# Designing a minibinder for a Rhizobium tail tube protein

The target is the tail tube GTA-gp10-like protein of Rhizobium sp. BK313.

Target sequence: MTKKIDELTDRVRDIDARCSVQELLIAQLLARVGIVTGDPHLFVNGVMQLVGNDLKDAAALVTNKEDAQRAAYALESFASFATMMQQALEVVPKN

Starting binder: SEEAIERLEELMEQAENSEGWTDEEKLELFKELARALIELLEEDDEEEGDEDAFDKILKFLLEALDFFLENFSPESKEEEKKRRQ

Here is the predicted structure of the unmutated complex.
Amino acid sequence: MTKKIDELTDRVRDIDARCSVQELLIAQLLARVGIVTGDPHLFVNGVMQLVGNDLKDAAALVTNKEDAQRAAYALESFASFATMMQQALEVVPKN
Amino acid sequence: SEEAIERLEELMEQAENSEGWTDEEKLELFKELARALIELLEEDDEEEGDEDAFDKILKFLLEALDFFLENFSPESKEEEKKRRQ
């Protein structure tokens, strides 16, 4: 029991670190592509809109508590990422 | 639990009255909604009927997403710029 808990804890930490690196990579790509488009704020908000719509569509199909939990964690992750991108874009001139 | 649901209802009322808030304030509210929803889901409370709690959780999930989509769309941003002019 304790050995399996330690193994799971290590796996969770590994997945968390991997997800964090992927989030940073995606944020950098979004910012750089947004600069290329000429309006980083508009571009990033458009991408976040597309993801938000996908999350809404998935949430509308949820039929059990386990899937609802998964959707809620996805929502928190989405909110945290949106906040990070908003802060990153604050150094980019508006207009 | 009833306390968690009341908190979510209060946050949604703030969302409905958030016209004129800054983007930062609206995003913070969106984060609070997501956090409160997770707290509701992590409560292992048999007191509530599973179907009633599940329906309320779904309602709040969809309302939170609607709040974000309504306030951070490209069209919403263009309307905001015009109003500030």

All structures and binding effects described here come from computation rather than measurement.

## Mutant 1

What does F68Y do to the starting binder?

It is predicted to boost binding greatly. The ring, on binder helix 3, lies against target M48 and F78 both before and after. Tyrosine keeps the aromatic surface and adds a hydroxyl, but the unchanged contacts do not explain the gain. This mutant becomes the parent, the best design so far.

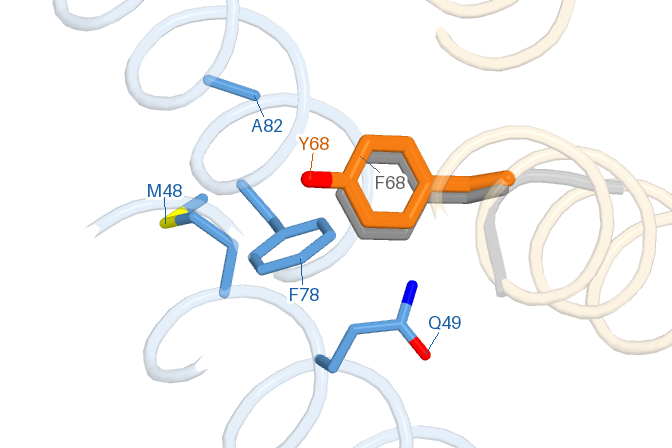
F68Y beside target M48, Q49, F78 and A82, with the old side chain gray, the new one orange and target residues blue. Dashes in these pictures mark polar contacts in a single prediction; only those that persist from model to model count as bonds in the text.

## Mutant 2

How does the parent respond to L41N/E42V/F54N/L69Y?

Predicted binding diminishes sharply. V42 cannot make the glutamate's hydrogen bond to target Y73, and N54 only grazes the target's V62–K65 stretch, where phenylalanine rested. Y69 still touches target Q49 but loses its backbone hydrogen bond there, along with G52, N53 and K56. A new backbone bond from N41 to target K65 apparently cannot compensate. The parent stays.

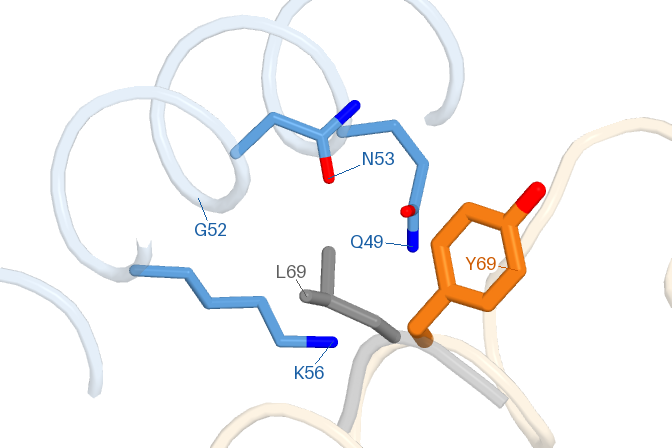
L69Y with target Q49, G52, N53 and K56.

## Mutant 3

What follows from L41V/D66E/Y68T/P74Q?

These swaps are predicted to diminish binding greatly, and are dropped. Threonine at 68 reaches target F78 but not M48, and binder L69 and F72 lose their backbone bonds to target Q49. E66 preserves the salt bridge to target K56, V41 adds contact with K65, and Q74 hardly meets the target. Losing the ring is a plausible cause, though it is not tested alone.

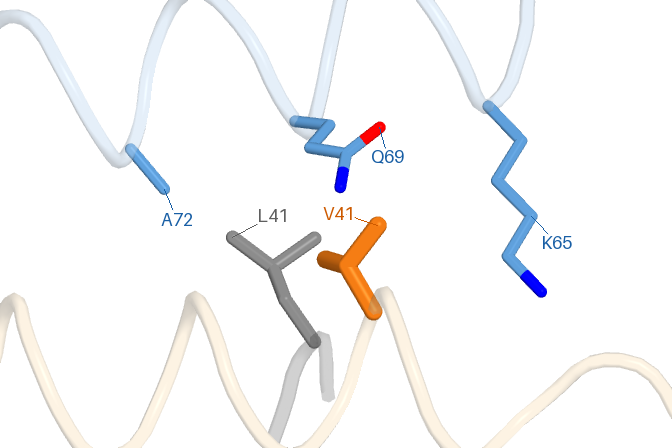
L41V with target K65, Q69 and A72.

## Mutant 4

What is the effect of L37I/F54I?

The pair is predicted to boost binding. I37, on helix 2, stays at the fringe, brushing target A72 and L75. I54 is still hydrophobic but smaller, and holds only N64 of the target's V62–K65 stretch. Elsewhere, binder R35 gains a salt bridge to target E76, and L61 trades target A59 for A72. The helices may settle more favorably, though neither swap can be credited alone. Both enter the parent.

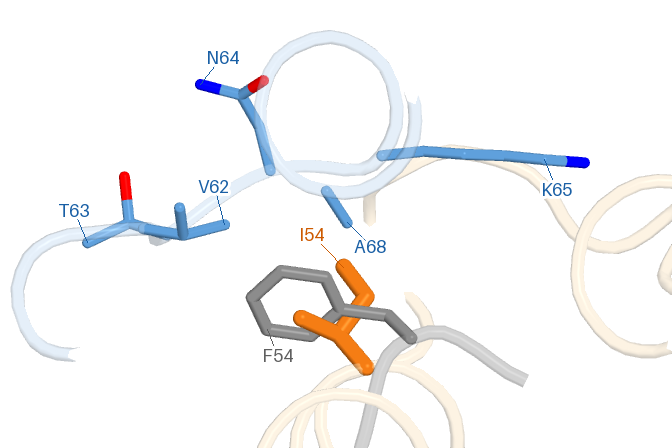
F54I with target V62, T63, N64, K65 and A68.

## Mutant 5

Does D44I/L61M alter the picture?

Predicted binding is essentially unchanged. Binder loop position 44 keeps its hydrogen bond to target K65, which uses the backbone and so need not depend on the side chain. M61 still covers target A71 and A72 but leaves L75, at no evident cost. The parent is retained.

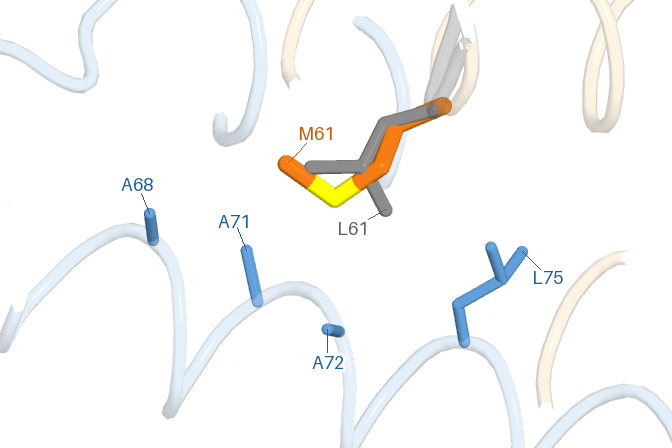
L61M with target A68, A71, A72 and L75.

## Mutant 6

How does I38V/D45W/L61F/L65E fare?

This mutant is predicted to diminish binding and is set aside. Binder L65 lay against target L55, K56 and L75; glutamate meets G52 and K56 but gives up both leucines. Putting a charge beside that greasy patch is a likely cost. V38 keeps its partners, W45 leans on target K65, and F61 extends to target A59.

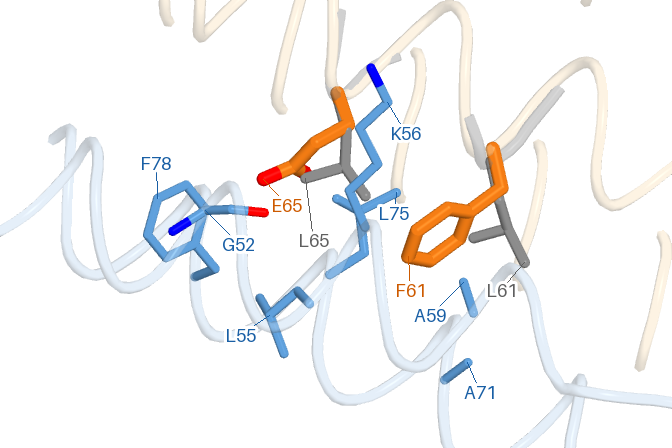
L61F and L65E with target G52, L55, K56, A59, A71, L75 and F78.

## Mutant 7

What happens with D23N/D44I/L58R/K77Q?

A boost in binding is predicted. Where L58 touched target V62, the longer arginine also lies along A60 and hydrogen bonds to the V62 backbone, a natural partner for its polar tip. N23 sits more firmly against target Q86, Q77 skims N45, and I44 keeps the backbone bond to K65. R58 offers an appealing explanation but is not isolated. All four swaps are carried forward.

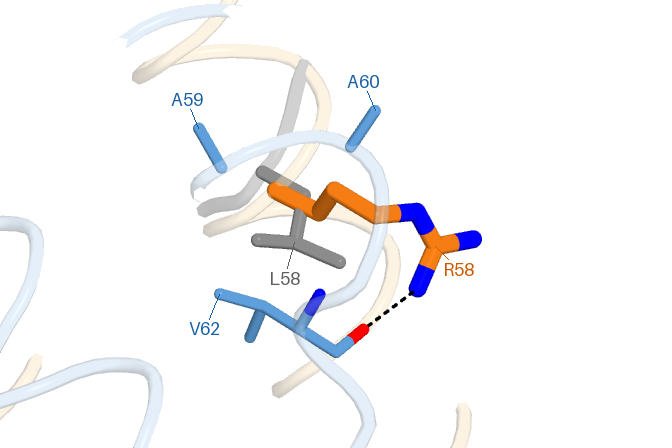
L58R with target A59, A60 and V62.

## Mutant 8

Where does K31D/I37F/E48H/I54W leave the design?

Binding is predicted to diminish. The short D31 nearly loses target A79, which the lysine rested against. W54 shifts from target T63 toward A68, and binder L61 and L62 lose target A72 and A59 respectively. F37 remains marginal and H48 makes no lasting contact. The added bulk may disturb the fit, and the parent stands.

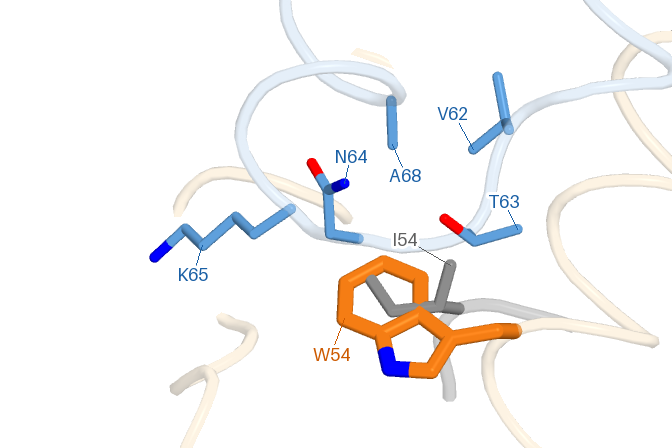
I54W with target V62, T63, N64, K65 and A68.

## Mutant 9

What comes of E24A/R58K/L61V/F72T?

The prediction shows little change. A24 removes a negative charge near target E90, and K58 hydrogen bonds to the target backbone at A60 and V62, much as arginine did at V62. T72 still bonds to target Q49, while V61 keeps L75 but loses A71 and A72. Gains and losses may cancel; none of the swaps is kept.

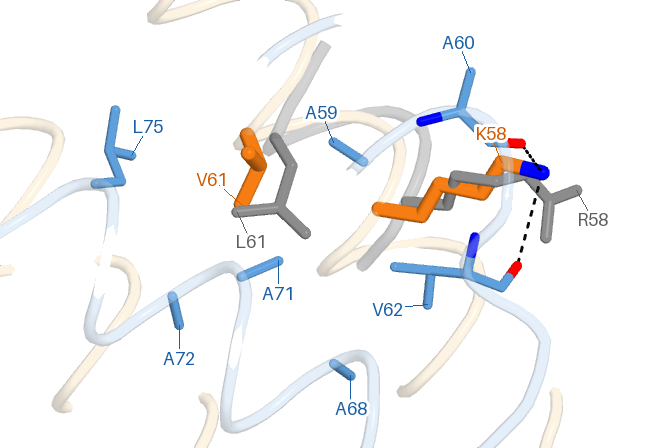
R58K and L61V with target A59, A60, V62, A68, A71, A72 and L75.

## Mutant 10

How much does I44V/L62V/L69D/E70D matter?

Hardly at all for predicted binding, so the parent remains. D69 gives up the leucine's spread across target G52, N53 and K56 but hydrogen bonds to Q49, suggesting that the broad contact is dispensable. V44 keeps its bond to target K65, V62 adds K56 to A59 and A60, and position 70 stays clear of the target.

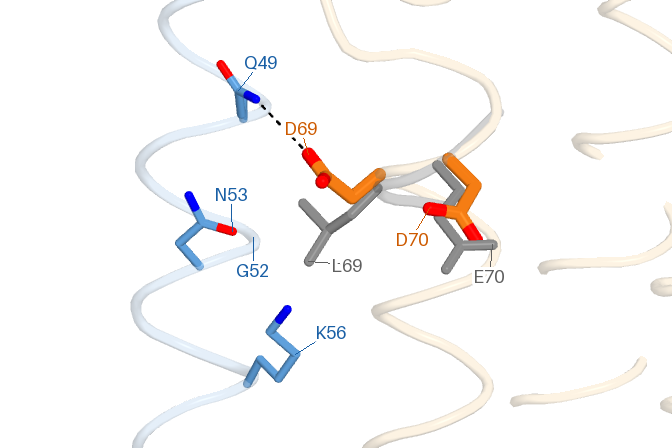
L69D and E70D with target Q49, G52, N53 and K56.

## Mutant 11

What does K81H do on its own?

It leaves predicted binding about level. On binder helix 4, histidine settles against target K94, which the lysine only brushed. This contact near the end of the target chain seems to add little, and the swap is not adopted.

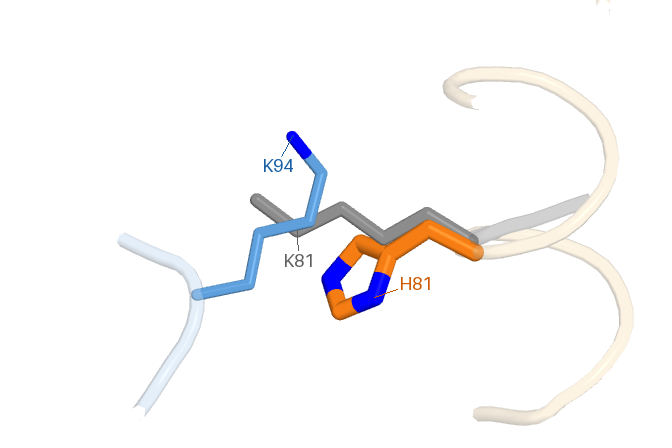
K81H with target K94.

## Mutant 12

What results from E46Y/L61E/L62I/K81P?

No clear shift in binding is predicted. E61 only skims target A71, A72 and L75, where leucine fitted closely, so position 61 appears surprisingly tolerant. I62 exchanges target A59 for K56 and keeps A60, while Y46 and P81 lose already faint contacts. The parent is unchanged.

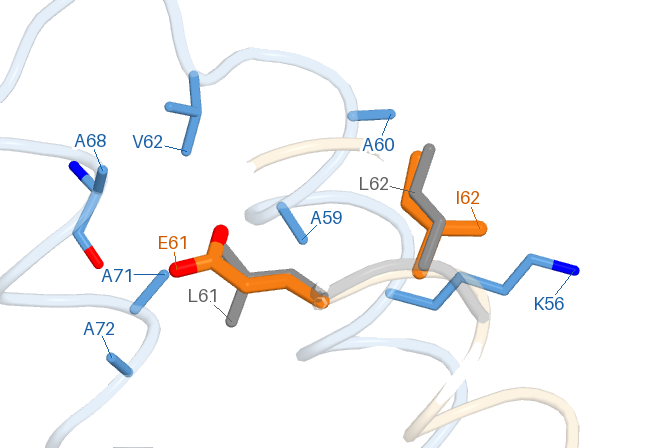
L61E and L62I with target K56, A59, A60, V62, A68, A71 and A72.

## Mutant 13

How does E46M/D66G compare with the parent?

The two designs are predicted to bind about equally. Glycine removes the salt bridge from binder position 66 to target K56, while M46 in the loop gains a closer contact with target K65. Either the bridge is worth little or methionine offsets its loss. Neither swap goes forward.

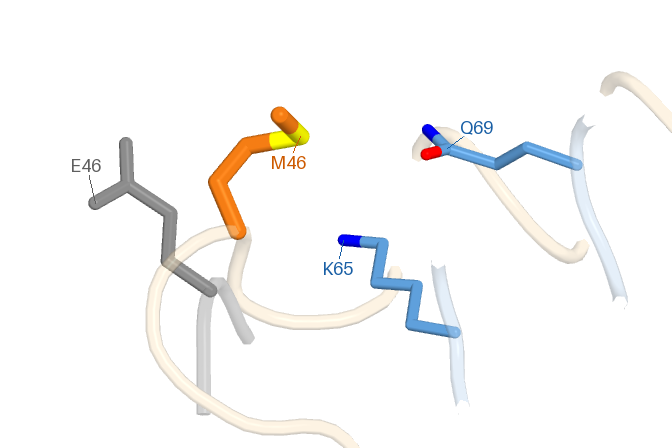
E46M with target K65 and Q69.

## Mutant 14

What is the outcome of E46D/E48H/L69F/P74M?

The combination is predicted to diminish binding and is discarded. Unlike the peripheral proline, M74 reaches widely, from target V44 and N45 to M85 and L89. D46 forms a salt bridge with target K65, and H48 stays out of contact. However, binder Y68 loses target M48 and A82, and both F69 and F72 lack the earlier backbone bonds to target Q49. The new contacts may come at the expense of more valuable ones.

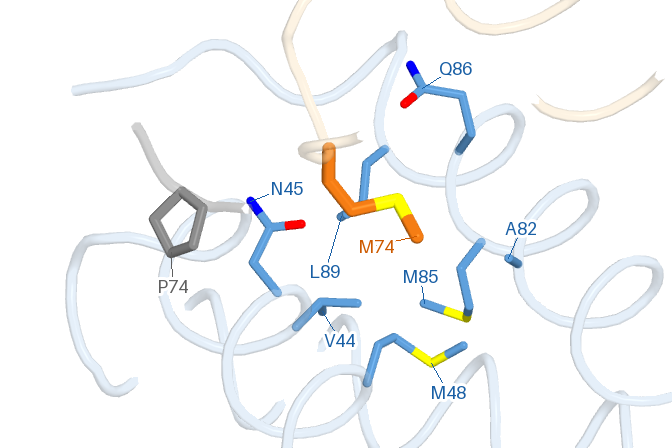
P74M, with the old binder laid onto the new pose, beside target V44, N45, M48, A82, M85, Q86 and L89.

## Mutant 15

What about K31M/I38V/I44V/L69G?

Predicted binding holds steady. M31 keeps target A79 and adds S80, V38 retains A72, Y73 and E76, and V44 still bonds to K65. G69 has no side chain yet preserves the backbone bond to target Q49, suggesting that this bond matters more than the leucine. The parent stays in place.

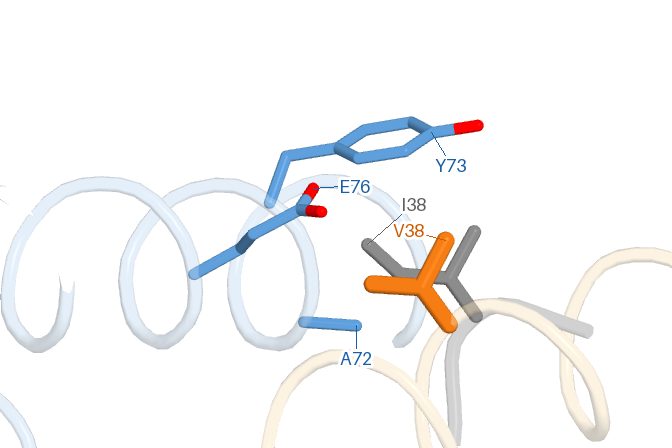
I38V with target A72, Y73 and E76.

## Mutant 16

What does D45W do by itself?

It has no appreciable effect on predicted binding and is not kept. The loop aspartate just grazed target K65, whereas tryptophan lies against K65, E66 and Q69 and adds a backbone bond to K65. Extra contact here brings no evident reward. With I38V also tolerated in mutant 15, suspicion for mutant 6 falls on L65E or L61F.

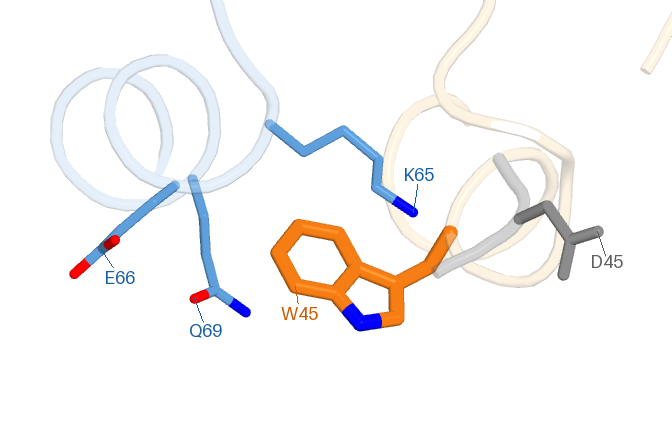
D45W with target K65, E66 and Q69.

## What the target wants

The best design is mutant 7, which carries D23N/L37I/D44I/F54I/L58R/F68Y/K77Q and is predicted to bind far better than the start.

Final binder: SEEAIERLEELMEQAENSEGWTNEEKLELFKELARAIIELLEEIDEEEGDEDAIDKIRKFLLEALDFYLENFSPESQEEEKKRRQ

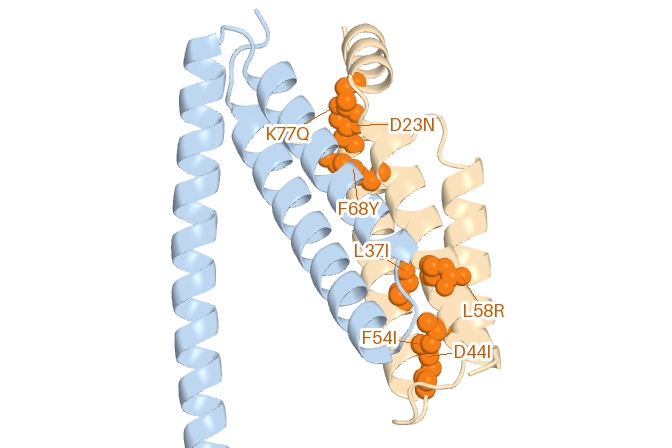
The final complex, with the target pale blue, the binder pale orange and side chains that differ from the start as orange spheres.

The predictions favor a largely hydrophobic face on binder helices 2 and 3. Tyrosine at 68, against target M48, F78 and A82, is the only gain traced to a single swap. Binder L27, F30 and A34, never varied, cover the target from L75 to Q86, with L65 beside target L55 and L75. A medium aliphatic residue appears to suit 38 and 54, and leucine is the safest choice at 41.

Around that core, the predictions favor a long basic side chain at binder 58, reaching the target's V62 backbone, and hydrogen bonds to target Q49 from around binder 69 and 72. Binder R35 pairs with target E76. Position 61 tolerates considerable variety, while added contacts at 45, 46 and 81 bring no predicted gain.

Swaps to avoid, though each is seen only alongside others, are those that remove the ring at 68, put a charge at 65, place an aromatic at 69, or give 54 a small polar or very bulky side chain.